# Fitting a minibinder to a pyrroline-5-carboxylate reductase domain

An exposed strand beside hydrophobic side chains poses a double problem: a binder must satisfy backbone hydrogen bonds while covering nonpolar surface of a particular shape. The target here was a pyrroline-5-carboxylate reductase catalytic N-terminal domain-containing protein from the Terrabacteria group, and the binder had 93 residues. All complexes were modelled, so structures and binding outcomes are predictions rather than measurements.

Target sequence: MAVPYPALASLAKQYQAELAGKIVVDITNPLNFETWDELVVPADSSAAQQLQKLLPESKVLKAFNNNFAATLQSGKIGELPTTVLVAGDDEDAKAAFKSVLASSALRVLNASKLKRAREMEATGFLQMTLAASEQIGWDGGFGVVGANK

Starting binder: GRGPFFNSGISILDVDDDGNDILVAVFFDPFDDILDFVVFLQDDDGNVRIYRFEAPYIEDDDELREYLEPILRERFGDDYEEILDIIMLIVRR

Computed backbone of the complex, before any changes:
């Protein structure tokens, strides 16, 4: 399967009205999956920022792109709790996202404004690189040490 | 094992008063043509339950919906239709 990022843009254009006012969470890693060697967004932007431009009436958050699916279910990366970072420009939307996950084993940390998605997408790519080279498993990843929750 | 589950598309957080909050994340494994779903469902007490299940990637939207409906109905009861609608919005091309 090719790049989910172009499919995301097409989806956004088709459903702008249905998504107006909604909280939309971009979970993509905009990696070129044919080469596994680059992100397919401008270096000074991110998939999440481009999605927000396509959905101006939606509250776009970046989250889950750094979390392999197994770690979301288990709530663990080795001995560490799974940390979900959330970036976005709407503080109420981030609070609602955190509230939905509050009783889970997942630790949610506010990663500030949506432009932090650039760093999150790069981190997700690096984590996938480690897994694809078999240096970590798909139940692994980066954890946050020293977080308060 | 085969390969990674890749994060795909978007998730929708429905925070309106239509019922419990629902968040769906869809991961795609292009090597096995498998969709891996992680559904976060907030119950009436405010607790979140996390469900994970797989389905084959089915390119035809009507066929995928028909495949998922009985699975979601059995697992999620009265919430199944909203979850199905969110999934179809996420995976549709």

## Pro4Leu, Asp36Glu and Ile50Leu

The binder's Pro4 rested on target Trp138, Asp36 grazed Ala69, and Ile50 brushed Leu72, Gln73, Ser104 and Leu106. With these substitutions, the binder was expected to bind about as tightly. Leu4 and Glu36 kept their predecessors' partners and Leu50 met Gln73, suggesting tolerant positions. The starting design was retained.

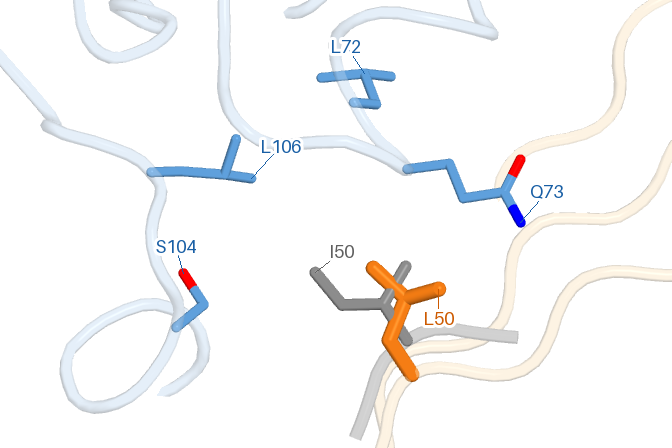
Ile50Leu near target Leu72, Gln73, Ser104 and Leu106, with the old side chain gray, the new one orange and target residues blue. Here and below, any dashes link polar atoms that lie close in one sampled model; the text goes by what most predictions agree on, which may be fewer bonds.

## Ile86Asp

Ile86, in the binder's second helix, had no persistent target contact. This mutant was predicted to be neither appreciably stronger nor weaker, and was set aside. Aspartate found no partner either, which probably explains why the added charge mattered little.

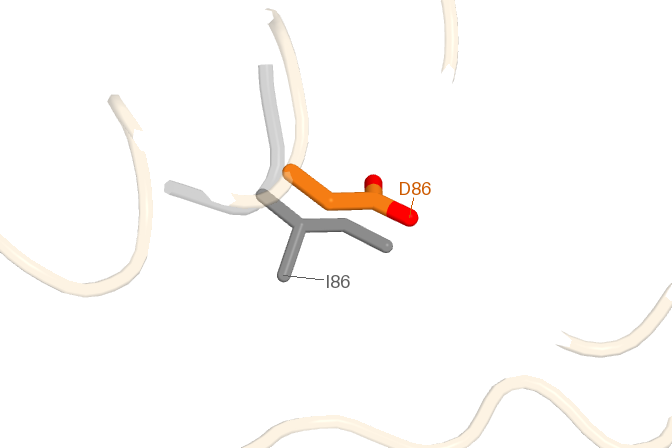
Ile86Asp, with no target residue close enough to draw.

## Phe6Ile and Leu89Gln

The binder's loop residue Phe6 lay against target Phe33, Trp36 and Met128, and helical Leu89 against Tyr15. Here the model had the mutant binding about the same, and it was not kept. Ile6 moved to target Asn67 and Phe68, perhaps compensating for the lost contacts, while Gln89 only skimmed the surface.

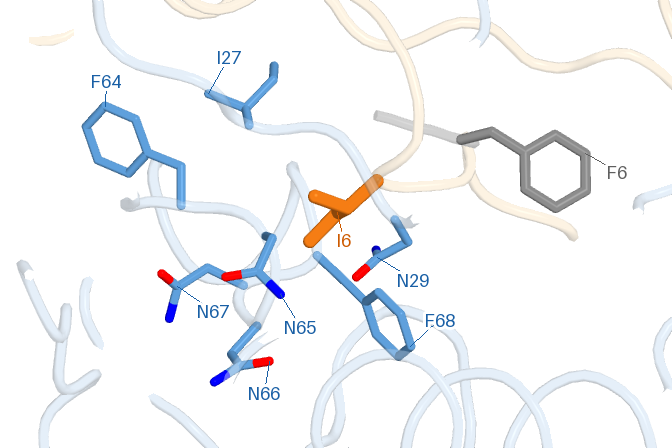
Phe6Ile near target Ile27, Asn29 and Phe64 through Phe68.

## Ser11Gly

Ser11, in the binder's first strand, was hydrogen-bonded backbone to backbone with target Val25. Glycine appeared to leave predicted affinity higher, giving a new best design so far. The backbone bond survived, and binder Leu23 and Phe27 gained contacts with target Val100 and Ile27, respectively, although binder Asn7 lost two hydrogen bonds. Removing the side chain may have let the binder's sheet settle closer.

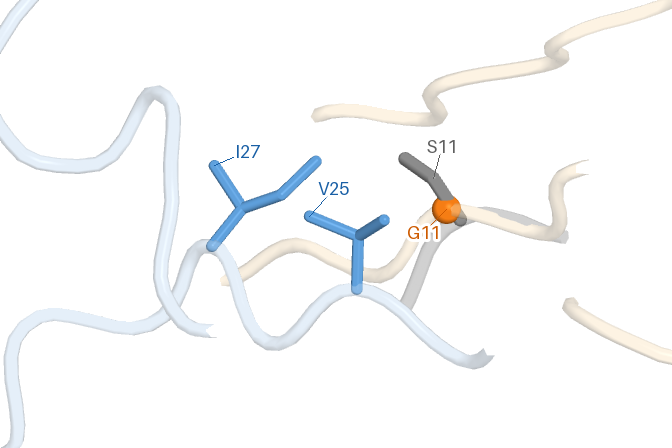
Ser11Gly beside target Val25 and Ile27.

## Phe27Ile

Phe27, in the binder's second strand, touched target Ile27 and Leu72. With Phe27Ile, the binder was expected to bind far less tightly, so phenylalanine stayed. Isoleucine scarcely reached target Ile27, and binder Leu23 and Ala25 lost contacts too. Hydrophobicity alone was apparently insufficient; this patch seemed to need the ring's reach and breadth.

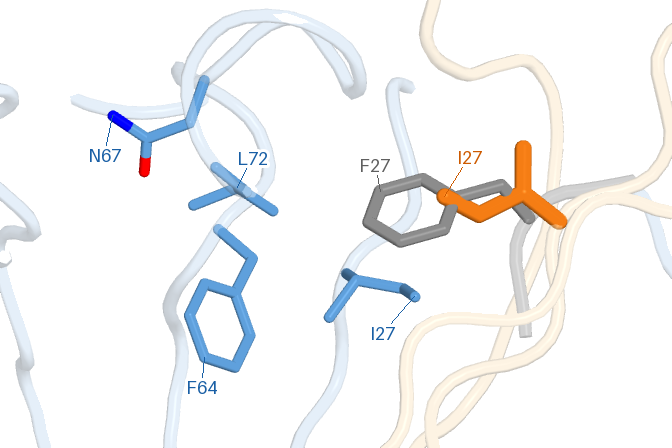
Phe27Ile near target Ile27, Phe64, Asn67 and Leu72.

## Gly11Gln and Leu13Lys

The binder's Gly11 paired with target Val25, while Leu13 paired with Ile23 and nestled among Ile23, Ala96, Phe97 and Val100. This mutant was much the weaker predicted binder and was dropped. It could not be placed reliably on the target. Burying lysine's charge or crowding position 11 could each be responsible.

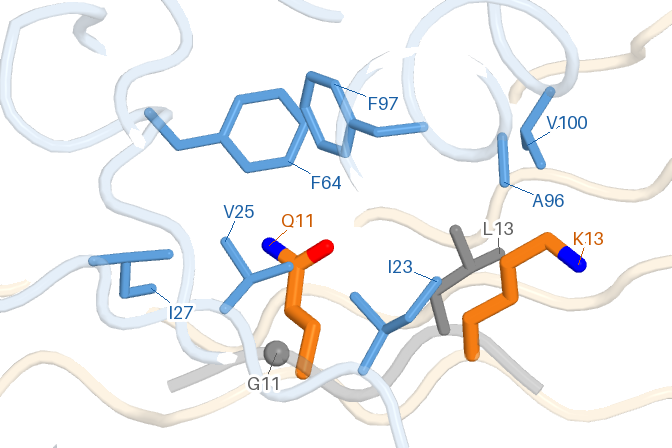
Leu13Lys and Gly11Gln near target Ile23, Val25, Ile27, Phe64, Ala96, Phe97 and Val100.

## Phe6Tyr and Ile12Leu

The binder's Phe6 now contacted target Phe33, Trp36, Met128 and Trp138, with a backbone hydrogen bond to Asn29; Ile12 grazed Leu19, Lys22 and Ile23. The pair bound better in the model, and both were carried forward. Leu12 leaned on target Lys22 and binder Arg93 gained a bond to Tyr15, but Tyr6 only brushed Asn29 and Met128. The contacts did not clearly explain the gain.

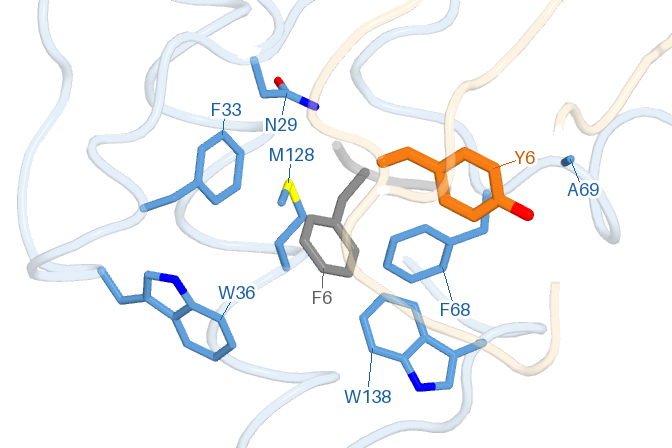
Phe6Tyr near target Asn29, Phe33, Trp36, Phe68, Ala69, Met128 and Trp138.

## Ile10Pro and Leu12Tyr

In the binder's first strand, Ile10 touched target Leu8 and Val24, and Leu12 touched Lys22. These substitutions seemed to leave predicted affinity far lower, and were discarded. No dependable binding arrangement emerged. Proline lacks an amide hydrogen and distorts strands, making it the likelier cause, though tyrosine's bulk may have contributed.

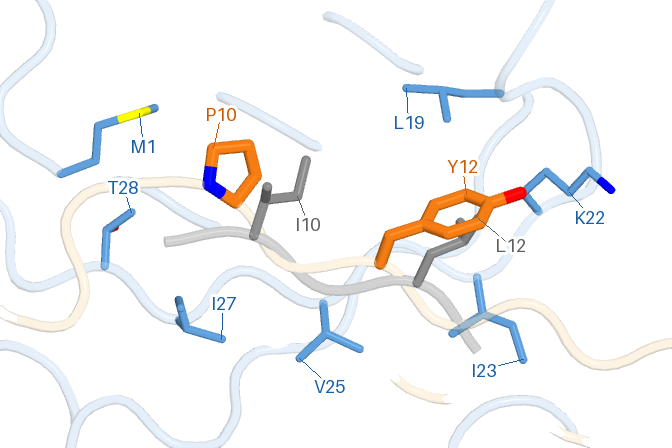
Ile10Pro and Leu12Tyr near target Met1, Leu19, Lys22, Ile23, Val25, Ile27 and Thr28.

## Ile10Glu and Gly46Ser

The binder's Ile10 covered target Leu8 and Val24, while the backbone of Gly46, in strand four, bonded to Ser103. With both replaced, binding was expected to be much looser, and neither change was kept. Ser46 preserved the bond, whereas Glu10 made only glancing contacts. That points toward a carboxylate being unsuited to this nonpolar surface.

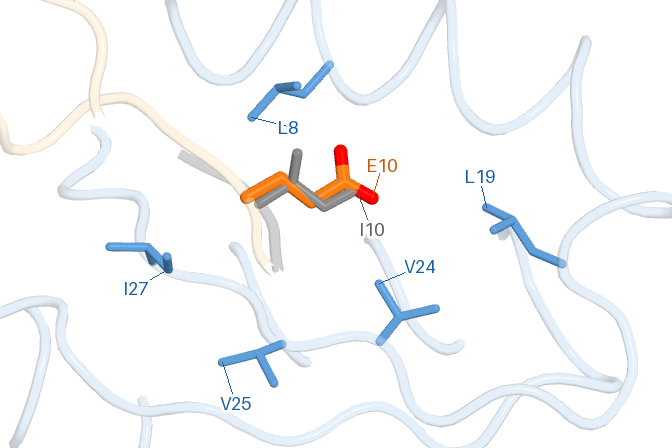
Ile10Glu near target Leu8, Leu19, Val24, Val25 and Ile27.

## Gly11Ala, Leu23Ile and Ala25His

The binder's Gly11 paired with target Val25. In strand two, Leu23 touched target Phe64, Phe97 and Val100, and Ala25 touched Phe64. The mutant was predicted to be far weaker than the best design so far, which stood. Ala11 kept its backbone bond, Ile23 retained only Val100, and His25 reached target Ile27 and Phe64 while binder Phe27 lost that isoleucine. Together, the new shapes probably disturbed a closely fitted layer.

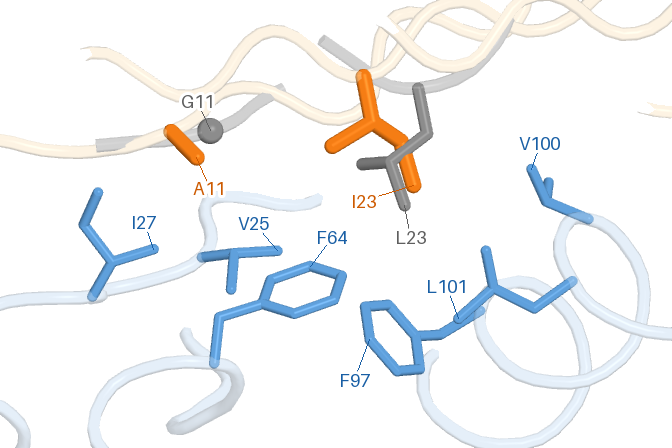
Leu23Ile and Gly11Ala near target Val25, Ile27, Phe64, Phe97, Val100 and Leu101.

## Leu13Phe, Val15Ala and Phe27Glu

The binder's Leu13 sat among target Ile23, Ala96, Phe97 and Val100, with Val15 at the rim; Phe27 spanned Ile27, Phe64, Ala69 and Leu72. Modelled binding was much worse, and the mutant was abandoned. Its position on the target was unresolved. Overfilling one hydrophobic site and putting charge into the other were both plausible causes.

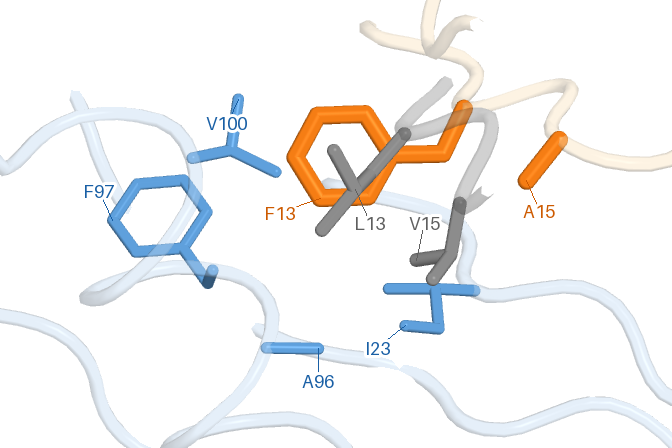
Leu13Phe and Val15Ala near target Ile23, Ala96, Phe97 and Val100.

## Gly11Phe and Phe27Gln

The binder's Gly11 met target Val25 through its backbone, and Phe27 covered the patch around Phe64 and Leu72. The pair apparently left predicted affinity far lower and was not adopted. The binder shifted: Phe11 pressed against target Val25, Gln27 contacted only Ala69, hydrogen-bonding to its backbone, and binder Leu13 and Leu23 lost contacts. One polar bond probably could not offset the lost packing.

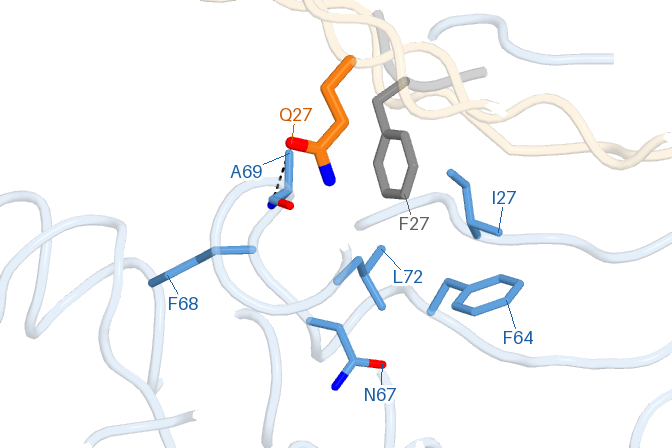
Phe27Gln near target Ile27, Phe64, Asn67, Phe68, Ala69 and Leu72.

## Asn7Thr, Pro30Glu and Phe40Tyr

The binder's Asn7 touched target Pro4 and Phe33, loop residue Pro30 had no lasting partner, and Phe40, in strand three, met Phe64, Leu72, Leu101 and Leu106. With all three substitutions, the binder was expected to bind more tightly, and it became the best design so far.

The binder moved, and Thr7 paired backbones with target Asn29. Glu30 made only light contacts and Tyr40 kept just Leu101, while binder Gln42 gained a hydrogen bond to Ser99. Extended strand pairing may have helped, but no substitution was tested alone.

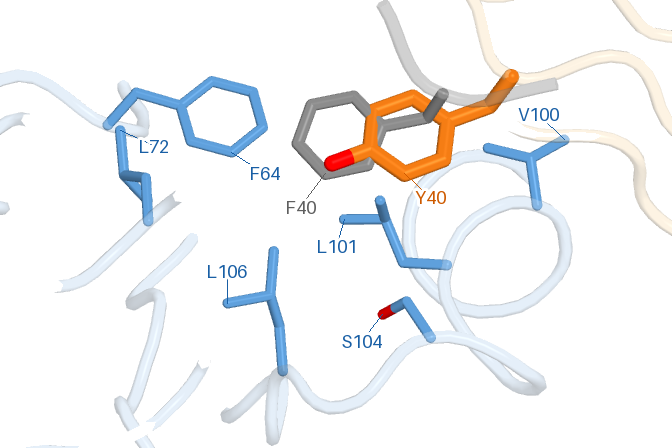
Phe40Tyr near target Phe64, Leu72, Val100, Leu101, Ser104 and Leu106.

## Phe5Tyr

The binder's loop residue Phe5 lay among target Trp36, Phe68, Met128 and Trp138. The mutant was computed to be about equally strong and was not kept. Tyrosine retained both tryptophans, suggesting that an aromatic ring preserved what mattered most.

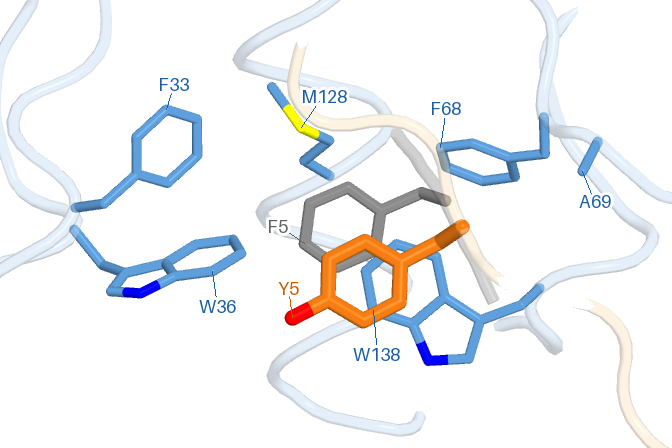
Phe5Tyr near target Phe33, Trp36, Phe68, Ala69, Met128 and Trp138.

## Phe5Asn, Phe27Met and Phe28Tyr

The binder's Phe5 occupied that aromatic cluster, Phe27 touched target Ile27, Phe64 and Leu72, and Phe28 touched Ala2 and Val3. This mutant bound worse in the model and was set aside. Asn5 reached only target Ala69, Met27 only Ile27, and Tyr28 nothing consistently; binder Thr7 also lost its pairing. Reduced aromatic packing probably contributed.

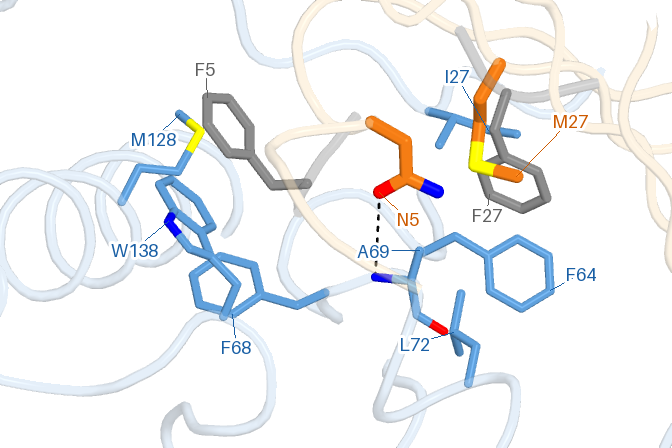
Phe5Asn and Phe27Met near target Ile27, Phe64, Phe68, Ala69, Leu72, Met128 and Trp138.

## Val15Arg

Val15, in the loop after the binder's first strand, lightly touched target Ile23 and Ala96. Arginine appeared to leave predicted affinity far lower, so valine stayed. Arg15 found no stable partner, and binder Phe27, Phe28 and Gln42 each lost a contact. A long charged side chain may have unsettled the fit, though valine's slight contacts hardly explained so large an effect.

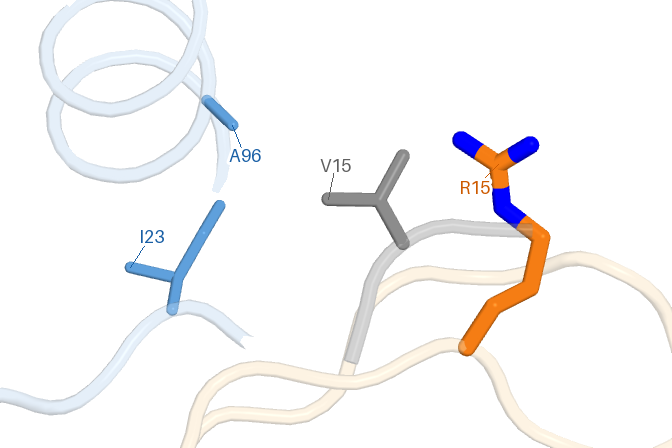
Val15Arg near target Ile23 and Ala96.

## Leu89Ile

The binder's helical Leu89 now rested against target Glu18. With Leu89Ile, binding was expected to be about as tight, and leucine was retained. Isoleucine merely grazed target Leu19, consistent with a forgiving peripheral position.

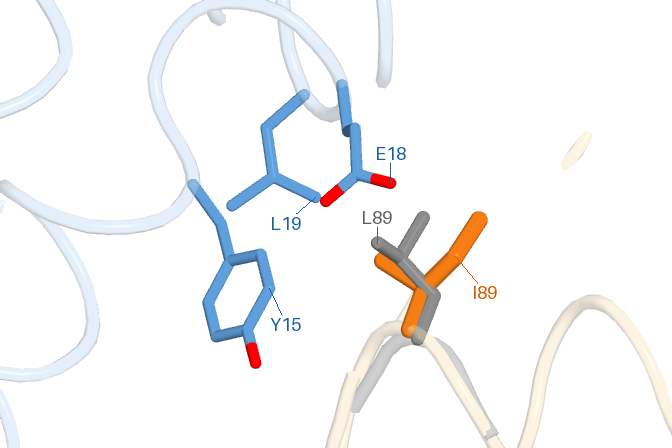
Leu89Ile near target Tyr15, Glu18 and Leu19.

## What the target wants from a binder

The best design overall carried Phe6Tyr, Asn7Thr, Ser11Gly, Ile12Leu, Pro30Glu and Phe40Tyr. It was predicted to bind far better than the starting design, with a confidently modelled interface.

Final binder: GRGPFYTSGIGLLDVDDDGNDILVAVFFDEFDDILDFVVYLQDDDGNVRIYRFEAPYIEDDDELREYLEPILRERFGDDYEEILDIIMLIVRR

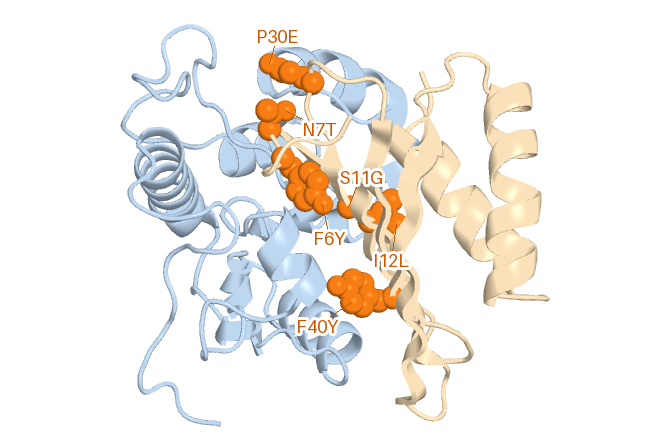
The final complex, with the target pale blue, the binder pale orange and side chains that differ from the start as orange spheres.

The predictions favored a continuous binder strand whose positions 7, 9, 11 and 13 paired backbones with target Asn29, Ile27, Val25 and Ile23, respectively. Glycine was preferred at 11, with nonpolar Ile10 beside it covering target Val24.

Around that strand, they favored leucines at binder positions 13 and 23 against target Phe97 and Val100, and phenylalanine at 27 across target Ile27, Phe64 and Leu72. An aromatic ring at binder position 5 suited target Trp36 and Trp138, while positions 4, 36, 50, 86 and 89 appeared tolerant.

The clearest changes to avoid were isoleucine at binder position 27 and arginine at 15, each tested alone. Combined substitutions also argued, less directly, against proline in the pairing strand, added bulk at 11, and charge at 10, 13 or 27.